User: The target is a lipoprotein from Haloarchaeobius, possibly just one domain of it.
Its sequence: MERRQVLSAACGTLPLAGCLLGSDFAVEGAETTVTEHRCIDGAETEGSVRFDGRDAVVVTGDLLLHTRCDAVNVNVFTSNAERERGKAVVEVMPVRPRGTTTSCEHCDDQPVCTYETRVTFSDRVTGVDLLHGLPDGESTDVAVEHRE
The starting design, a 69-residue minibinder: QEKEKYEFYFDYNNGNLYPYDLDDEEIEYLRSRFRSLKKKPFEPGSRFYLNGRNFEIESSSDALILKEV

Predicted starting complex, target first:
């Protein structure tokens, strides 16, 4: 902060206020439901975000898979600046199941699933960027939502 | 049983992350994010939620250290 003014004006006796401002914006949970599996020629990945009350978001979309047996994983990341503003990046990605062999129904086209994920936070969420992982290992932006 | 703190060694020469208690999916995710978002995702204080657990980044001069929070 300002050297002199911070000592005299802002920081009188408010160290607890700084601690409160440093309180956590953390993910408390993420729950995914896969509602449909399809095999689609020319499938496109897409998604949407909506806020669910003060401290949750619901993300939904179509996720391109490696195989029809892929699991869906959700990862959430917050930088320092994002955490202070109640913002997060949510990435939904296909993951091959762990195991030696899995019998998977063949898909000649693009395997895709429809999912819904609810993410809950410990404090008010103000924005989410939704990314989808792709079968090739890259990620793509599919939705961004903000509120005041 | 106390999994509050994890040490990760990031080898800048080969881009490998050497985790002590993450599965392959978590490692692959971090590696991808680190490669594409090097500065932002790995600032001290940044956080990940992976497989039901929250981690906060602490960094050292030549290693990336995660602490479960």
């Amino acid at each position: 902060m300002e050297r002199r003014q911070v000592l005299s004006a802002a920081c009188g006796t408010l160290p607890l206020a700084g601690c409160l401002l440093g309180s956590d914006f953390a993910v408390e949970g993420a729950e995914t439901t896969v509602t449909e599996h399809r095999c689609i020629d020319g499938a496109e990945t897409e998604g949407s975000v909506r806020f669910d009350g003060r401290d949750a978001v619901v993300v939904t979309g179509d996720l391109l898979l490696h195989t029809r047996c892929d699991a869906v994983n959700v990862n959430v990341f917050t930088s320092n600046a994002e955490r202070e503003r109640g913002k997060a990046v949510v990435e939904v990605m296909p993951v091959r199941p762990r195991g030696t062999t899995t019998s998977c129904e063949h898909c000649d086209d693009q395997p895709v699933c429809t999912y819904e994920t609810r993410v809950t936070f410990s404090d008010r969420v103000t924005g989410v960027d939704l990314l989808h992982g792709l079968p090739d290992g890259e990620s793509t932006d599919v939705a961004v939502e903000h509120r005041e | 049983q106390e999994k509050e703190k994890y040490e990760f060694y990031f080898d800048y020469n080969n881009g490998n992350l050497y985790p002590y208690d993450l599965d392959d999916e978590e490692i692959e995710y971090l590696r991808s994010r680190f490669r594409s978002l090097k500065k932002k995702p790995f600032e001290p204080g940044s956080r990940f939620y992976l497989n039901g657990r929250n981690f906060e980044i602490e960094s050292s001069s030549d290693a990336l250290i995660l602490k479960e929070v």
Where does it sit?

Advisor: Along a target strand and the neighboring sheet face. The binder's first strand pairs with target V76 and T78, while its second helix lies against target N75, M93 and V95. All structures and binding effects here are computed, not measured, and may be mistaken. Each mutation goes into the template, the best design so far.

User: If the binder acquires L50I, which way does binding move?

Advisor: Probably nowhere, by prediction. Either side chain only grazes target N75, so the branching seems to matter little. The template stays.

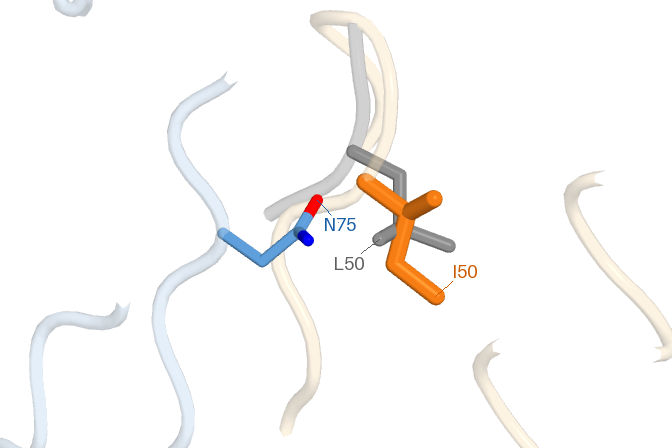
L50I beside target N75, with the old side chain gray, the new one orange and target residues blue. The close-ups each come from a single predicted structure, whose polar contacts are dashed; the description keeps to bonds found in a majority of the models.

User: What's the verdict on N54W?

Advisor: Unfavorable: weaker predicted binding. Binder N54, on the second strand, hydrogen-bonds to the backbone of target V27. Tryptophan may be too bulky there, but this design has no reliable pose to show it. Asparagine stays.

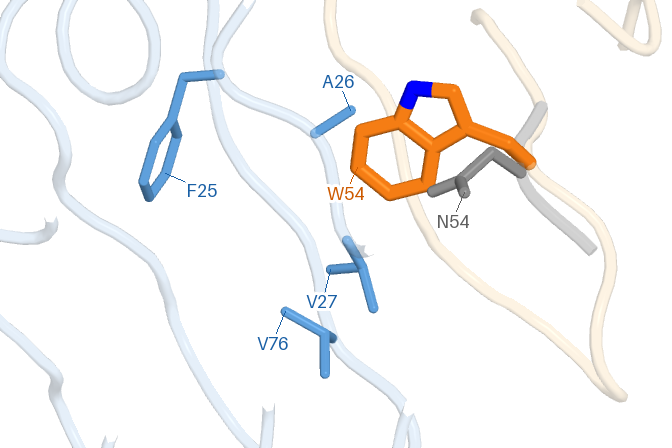
N54W with target F25, A26, V27 and V76.

User: Would P44Q with S46M make a stronger or weaker binder?

Advisor: Neither; the prediction is comparable. Binder loop position 44 bonds to target N80 through its backbone, which glutamine preserves. Binder position 46 trades packing on target F77 for S79. Neither mutation is kept.

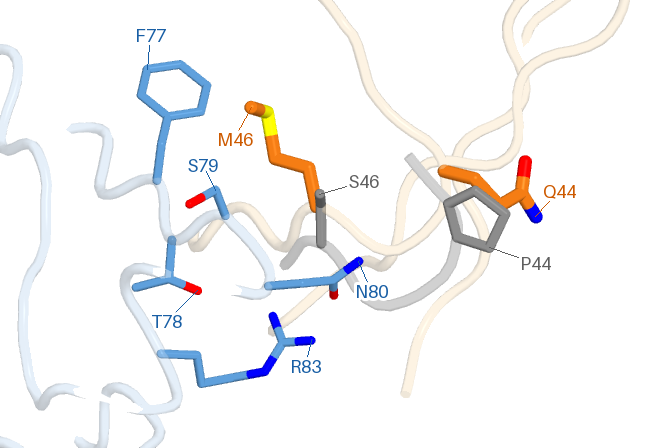
P44Q and S46M with target F77, S79 and N80.

User: Tell me plainly whether Y49L helps or harms.

Advisor: It harms predicted binding greatly. Binder Y49 pairs with target V76, packs against V27, G29, A30 and V76, and hydrogen-bonds to A30's backbone. Leucine yields no trustworthy pose, perhaps because it cannot cover that patch as a flat ring does. It is dropped.

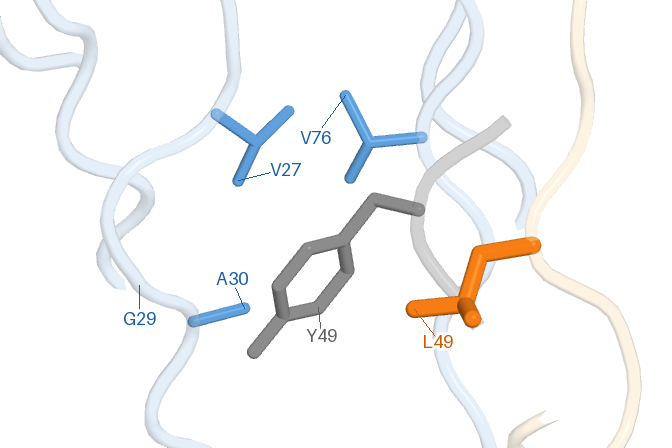
Y49L with target V27, G29, A30 and V76.

User: What consequence do F34M and S46D have together?

Advisor: Predicted binding becomes stronger, and this design becomes the template. Binder S46 rests on target F77; aspartate also touches S79 and hydrogen-bonds to N80's backbone. Helix position 34 has no steady target contact either way. The new bond is a plausible cause, but the two mutations cannot be separated here.

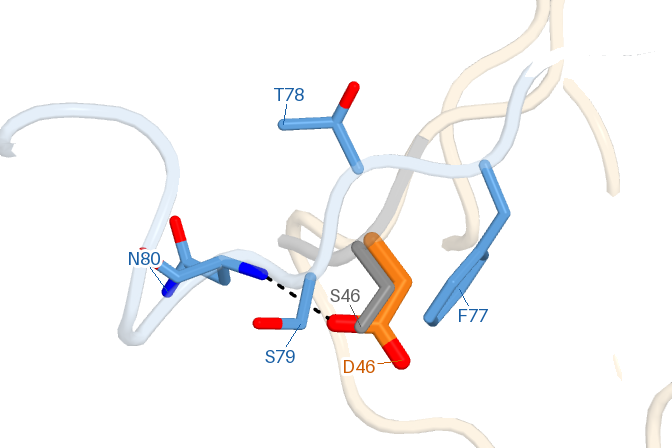
S46D with target F77, S79 and N80, the old binder overlaid on the new pose.

User: What is the net effect of F48H?

Advisor: A predicted loss, so the template stands. Both rings touch target F77, but with histidine the pose shifts and binder D46 loses its own F77 contact. The more polar ring probably suits that aromatic partner less well.

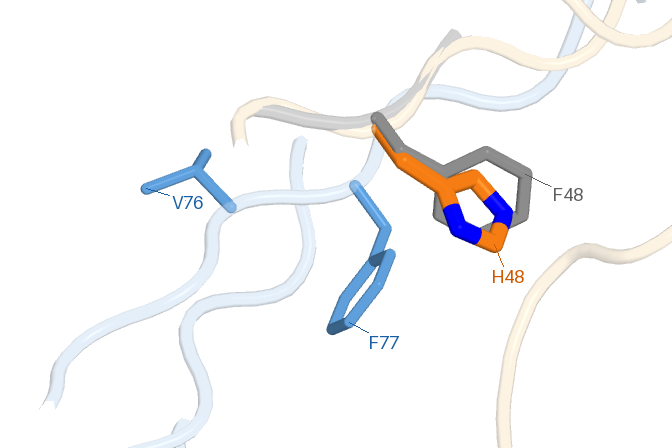
F48H with target V76 and F77.

User: Suppose the template gains R47L and L50Q. Which way does binding go?

Advisor: Downward, the prediction says, so neither is kept. Binder L47 still pairs with target T78 and packs on A26, but lacks arginine's salt bridge to D24. Binder Q50 hydrogen-bonds to target N75 where leucine packs, and the pose moves. Either mutation could be responsible.

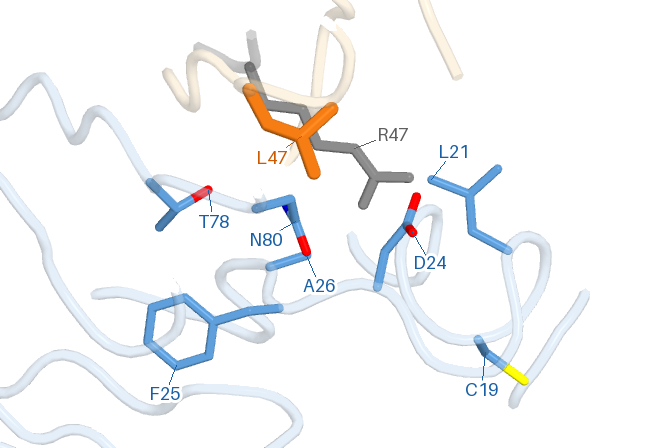
R47L with target D24, A26 and T78.

User: And the verdict on E56D?

Advisor: Unfavorable in the model, and not kept. Both acids on the binder's second strand barely reach target R83. The pose shifts and binder D23 loses a salt bridge to target R98, but the local contacts don't explain why.

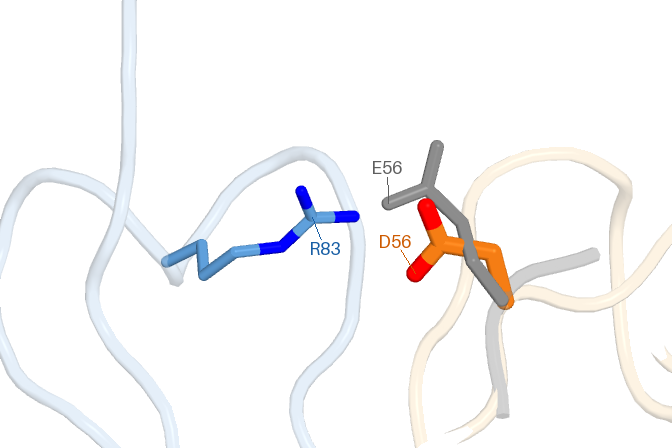
E56D beside target R83.

User: Is a Y49F binder stronger or weaker?

Advisor: Neither; it is expected to be comparable. Phenylalanine loses the contacts with target A30, including the hydrogen bond, but still covers V27, G29 and V76. Set beside leucine, this suggests the ring matters more than the hydroxyl. The template keeps tyrosine.

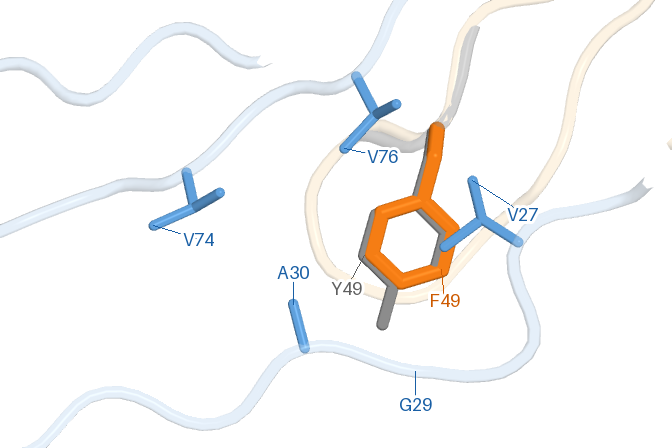
Y49F with target V27, G29, A30 and V76.

User: Does D46T help or harm?

Advisor: It harms predicted binding. Threonine touches target S79 but gives up the F77 packing and the bond to N80's backbone, and the pose shifts. Aspartate stays, its carboxylate apparently a better fit for this loop.

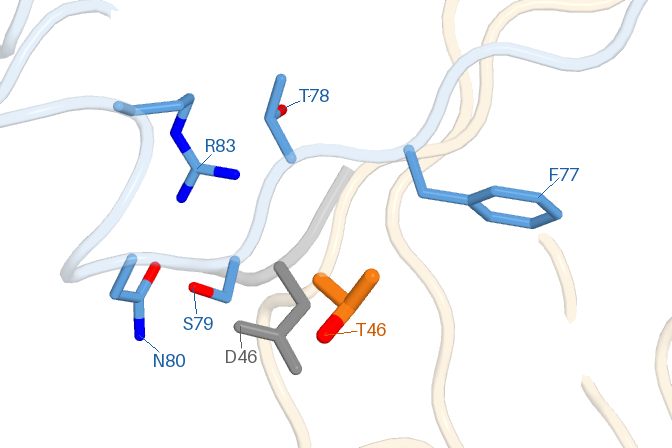
D46T with target F77, S79 and N80.

User: What does R47E do to binding?

Advisor: It becomes much weaker in the prediction, so arginine stays. Backbone pairing with target T78 survives, but the salt bridge to D24 goes and the pose moves. Arginine's like-charged neighbor, target R83, might seem to invite an acid, yet both replacements suggest that D24 counts for more.

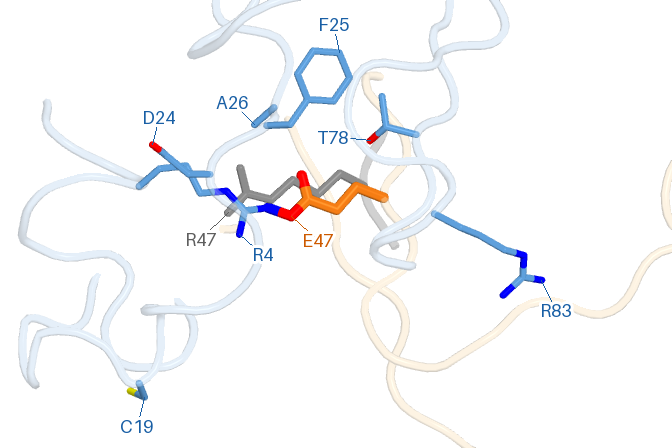
R47E with target D24, T78 and R83.

User: What is the net effect of K67F?

Advisor: A computed loss, so it is discarded. Neither residue on the binder's third strand steadily touches the target. The pose shifts and binder E25 and Y29 lose packing, for no reason evident from the contacts.

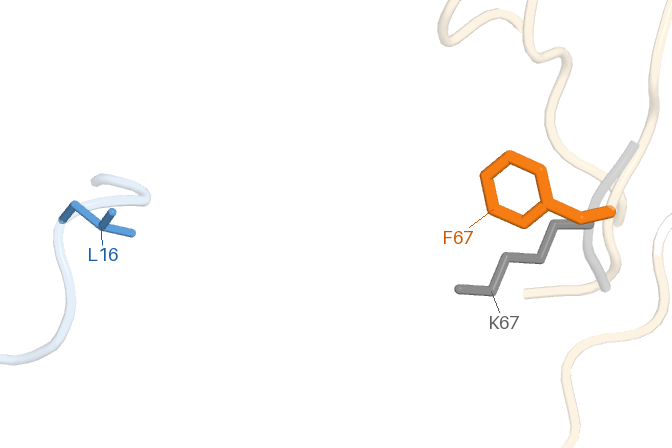
K67F with target L16.

User: If the template takes S36F, where does binding move?

Advisor: Sharply upward, by prediction, making this the new template. Serine on the binder's second helix has no steady contact, whereas phenylalanine packs on target E138 and S139. As the pose shifts, binder Y29 hydrogen-bonds to target N73, and binder R33 reaches target M93 and G137's backbone. The large ring probably gives the helix an extra foothold.

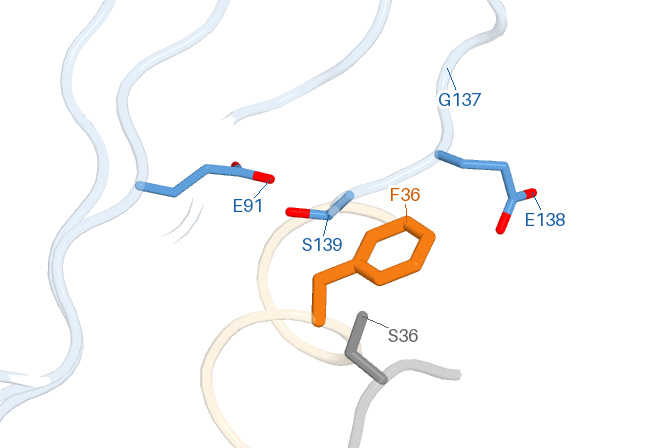
S36F with target E91, G137, E138 and S139.

User: What's the verdict on K40R?

Advisor: Strongly unfavorable in the model, and not kept. The binder's loop lysine has no steady partner, while arginine forms a salt bridge with target D129. However, the pose shifts and binder R33 loses its bonds to target E91 and G137. The new bridge may come at the helix's expense.

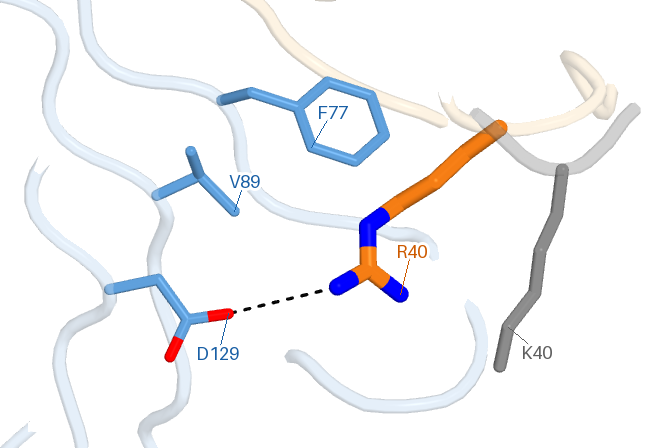
K40R with target F77, V89 and D129.

User: Does D23T give a stronger or weaker binder?

Advisor: A much weaker one, as predicted, so D23 stays. This binder loop residue now only brushes target R98, and threonine has no steady contact. Binder Y29's bond to target N73 also disappears. Lost charge attraction may contribute, though so faint a contact hardly explains the drop.

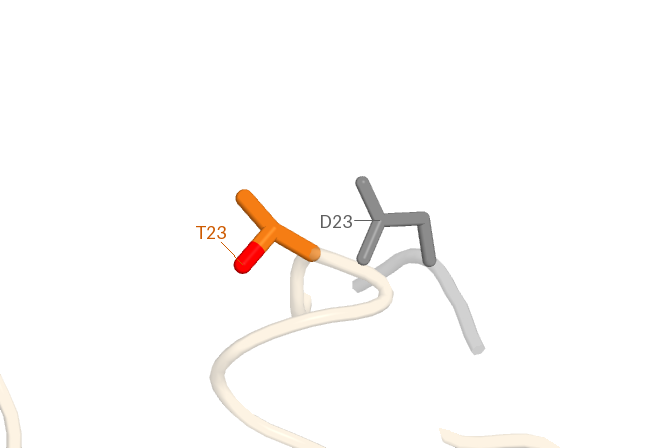
D23T, with the old binder overlaid on the new pose.

User: Plainly, does E26T help or harm?

Advisor: It does heavy harm to predicted binding and is dropped. Binder E26 just grazes target R98; threonine loses that, and the shifted pose takes binder F36 off target E138 and S139. Threonine removes a charge and is less suited to helices, and either could matter.

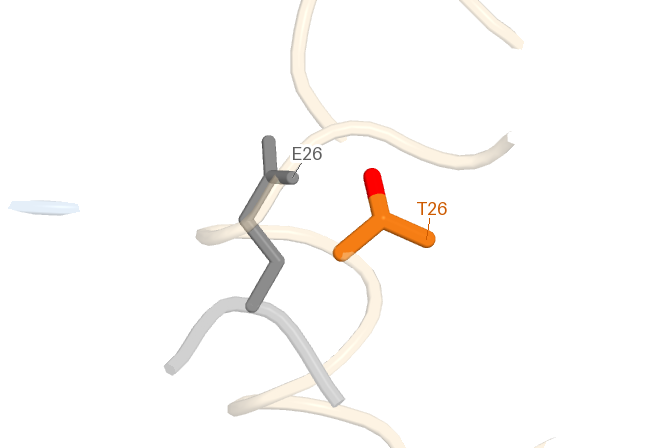
E26T, with the old binder overlaid on the new pose.

User: What follows from R33N?

Advisor: Modelled binding becomes far weaker, so the template holds. Binder R33 forms a salt bridge with target E91, packs on M93 and bonds to G137's backbone. Short, neutral asparagine bonds to target N73 and N75 instead, and binder F36 moves toward target F77. Arginine's reach and charge appear to position the helix.

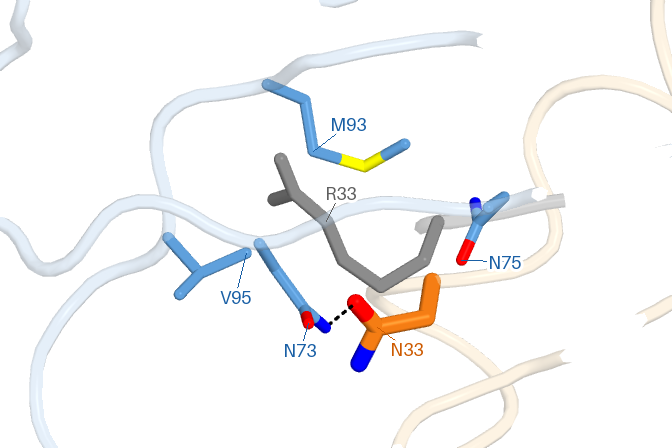
R33N with target N73, N75, M93 and V95.

User: What is the net effect of F48A with Y49F?

Advisor: A predicted loss, and neither is kept. Binder A48 still touches target F77, with much less surface, and binder F49 covers tyrosine's patch. Binder F36 leaves target E138 and S139. Y49F alone is neutral on an earlier template, so F48A is the likelier cause, though it isn't isolated.

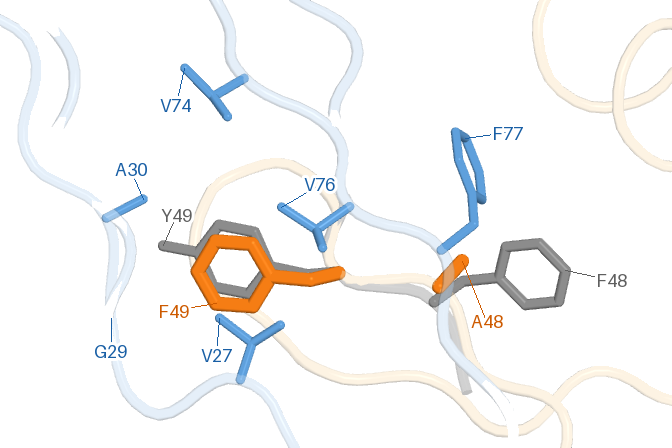
F48A and Y49F with target V27, A30, V76 and F77.

User: Which design is best overall?

Advisor: The one carrying F34M, S36F and S46D, predicted to bind far better than the start, with a confidently modelled interface.
Its sequence: QEKEKYEFYFDYNNGNLYPYDLDDEEIEYLRSRMRFLKKKPFEPGDRFYLNGRNFEIESSSDALILKEV

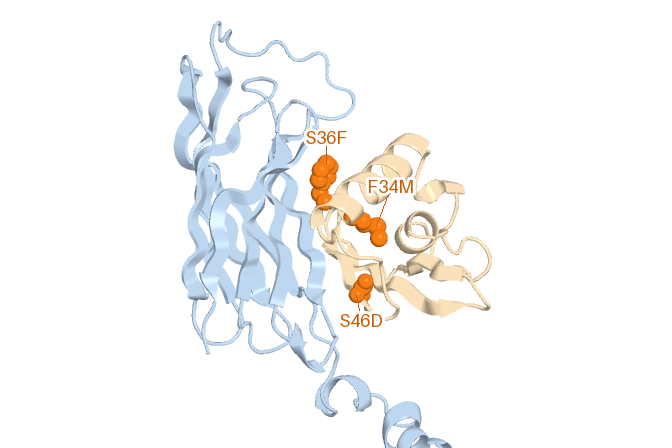
The final complex, with the target pale blue, the binder pale orange and side chains that differ from the start as orange spheres.

User: So what does this target want from a binder?

Advisor: The predictions favor a strand paired with target V76 and T78. Along it, they prefer binder aspartate 46 by the target's N80 loop, arginine 47 for target D24, phenylalanine 48 on target F77, and an aromatic ring at 49 over target V27 and V76. Binder position 50 accepts leucine or isoleucine, and nearby asparagine 54 bonds to the target backbone.

On the binder's helix, they favor arginine 33 reaching target E91 and G137, and phenylalanine 36 against target E138 and S139. Binder Y29 and L37 add contacts across the sheet, though neither is tested by mutation.

They disfavor an acid at binder position 47, histidine at 48, leucine at 49, tryptophan at 54, and replacing the acids at 23 or 26 with threonine. They also caution against a new salt bridge that displaces the helix, and against assuming that residues with little target contact are free to change.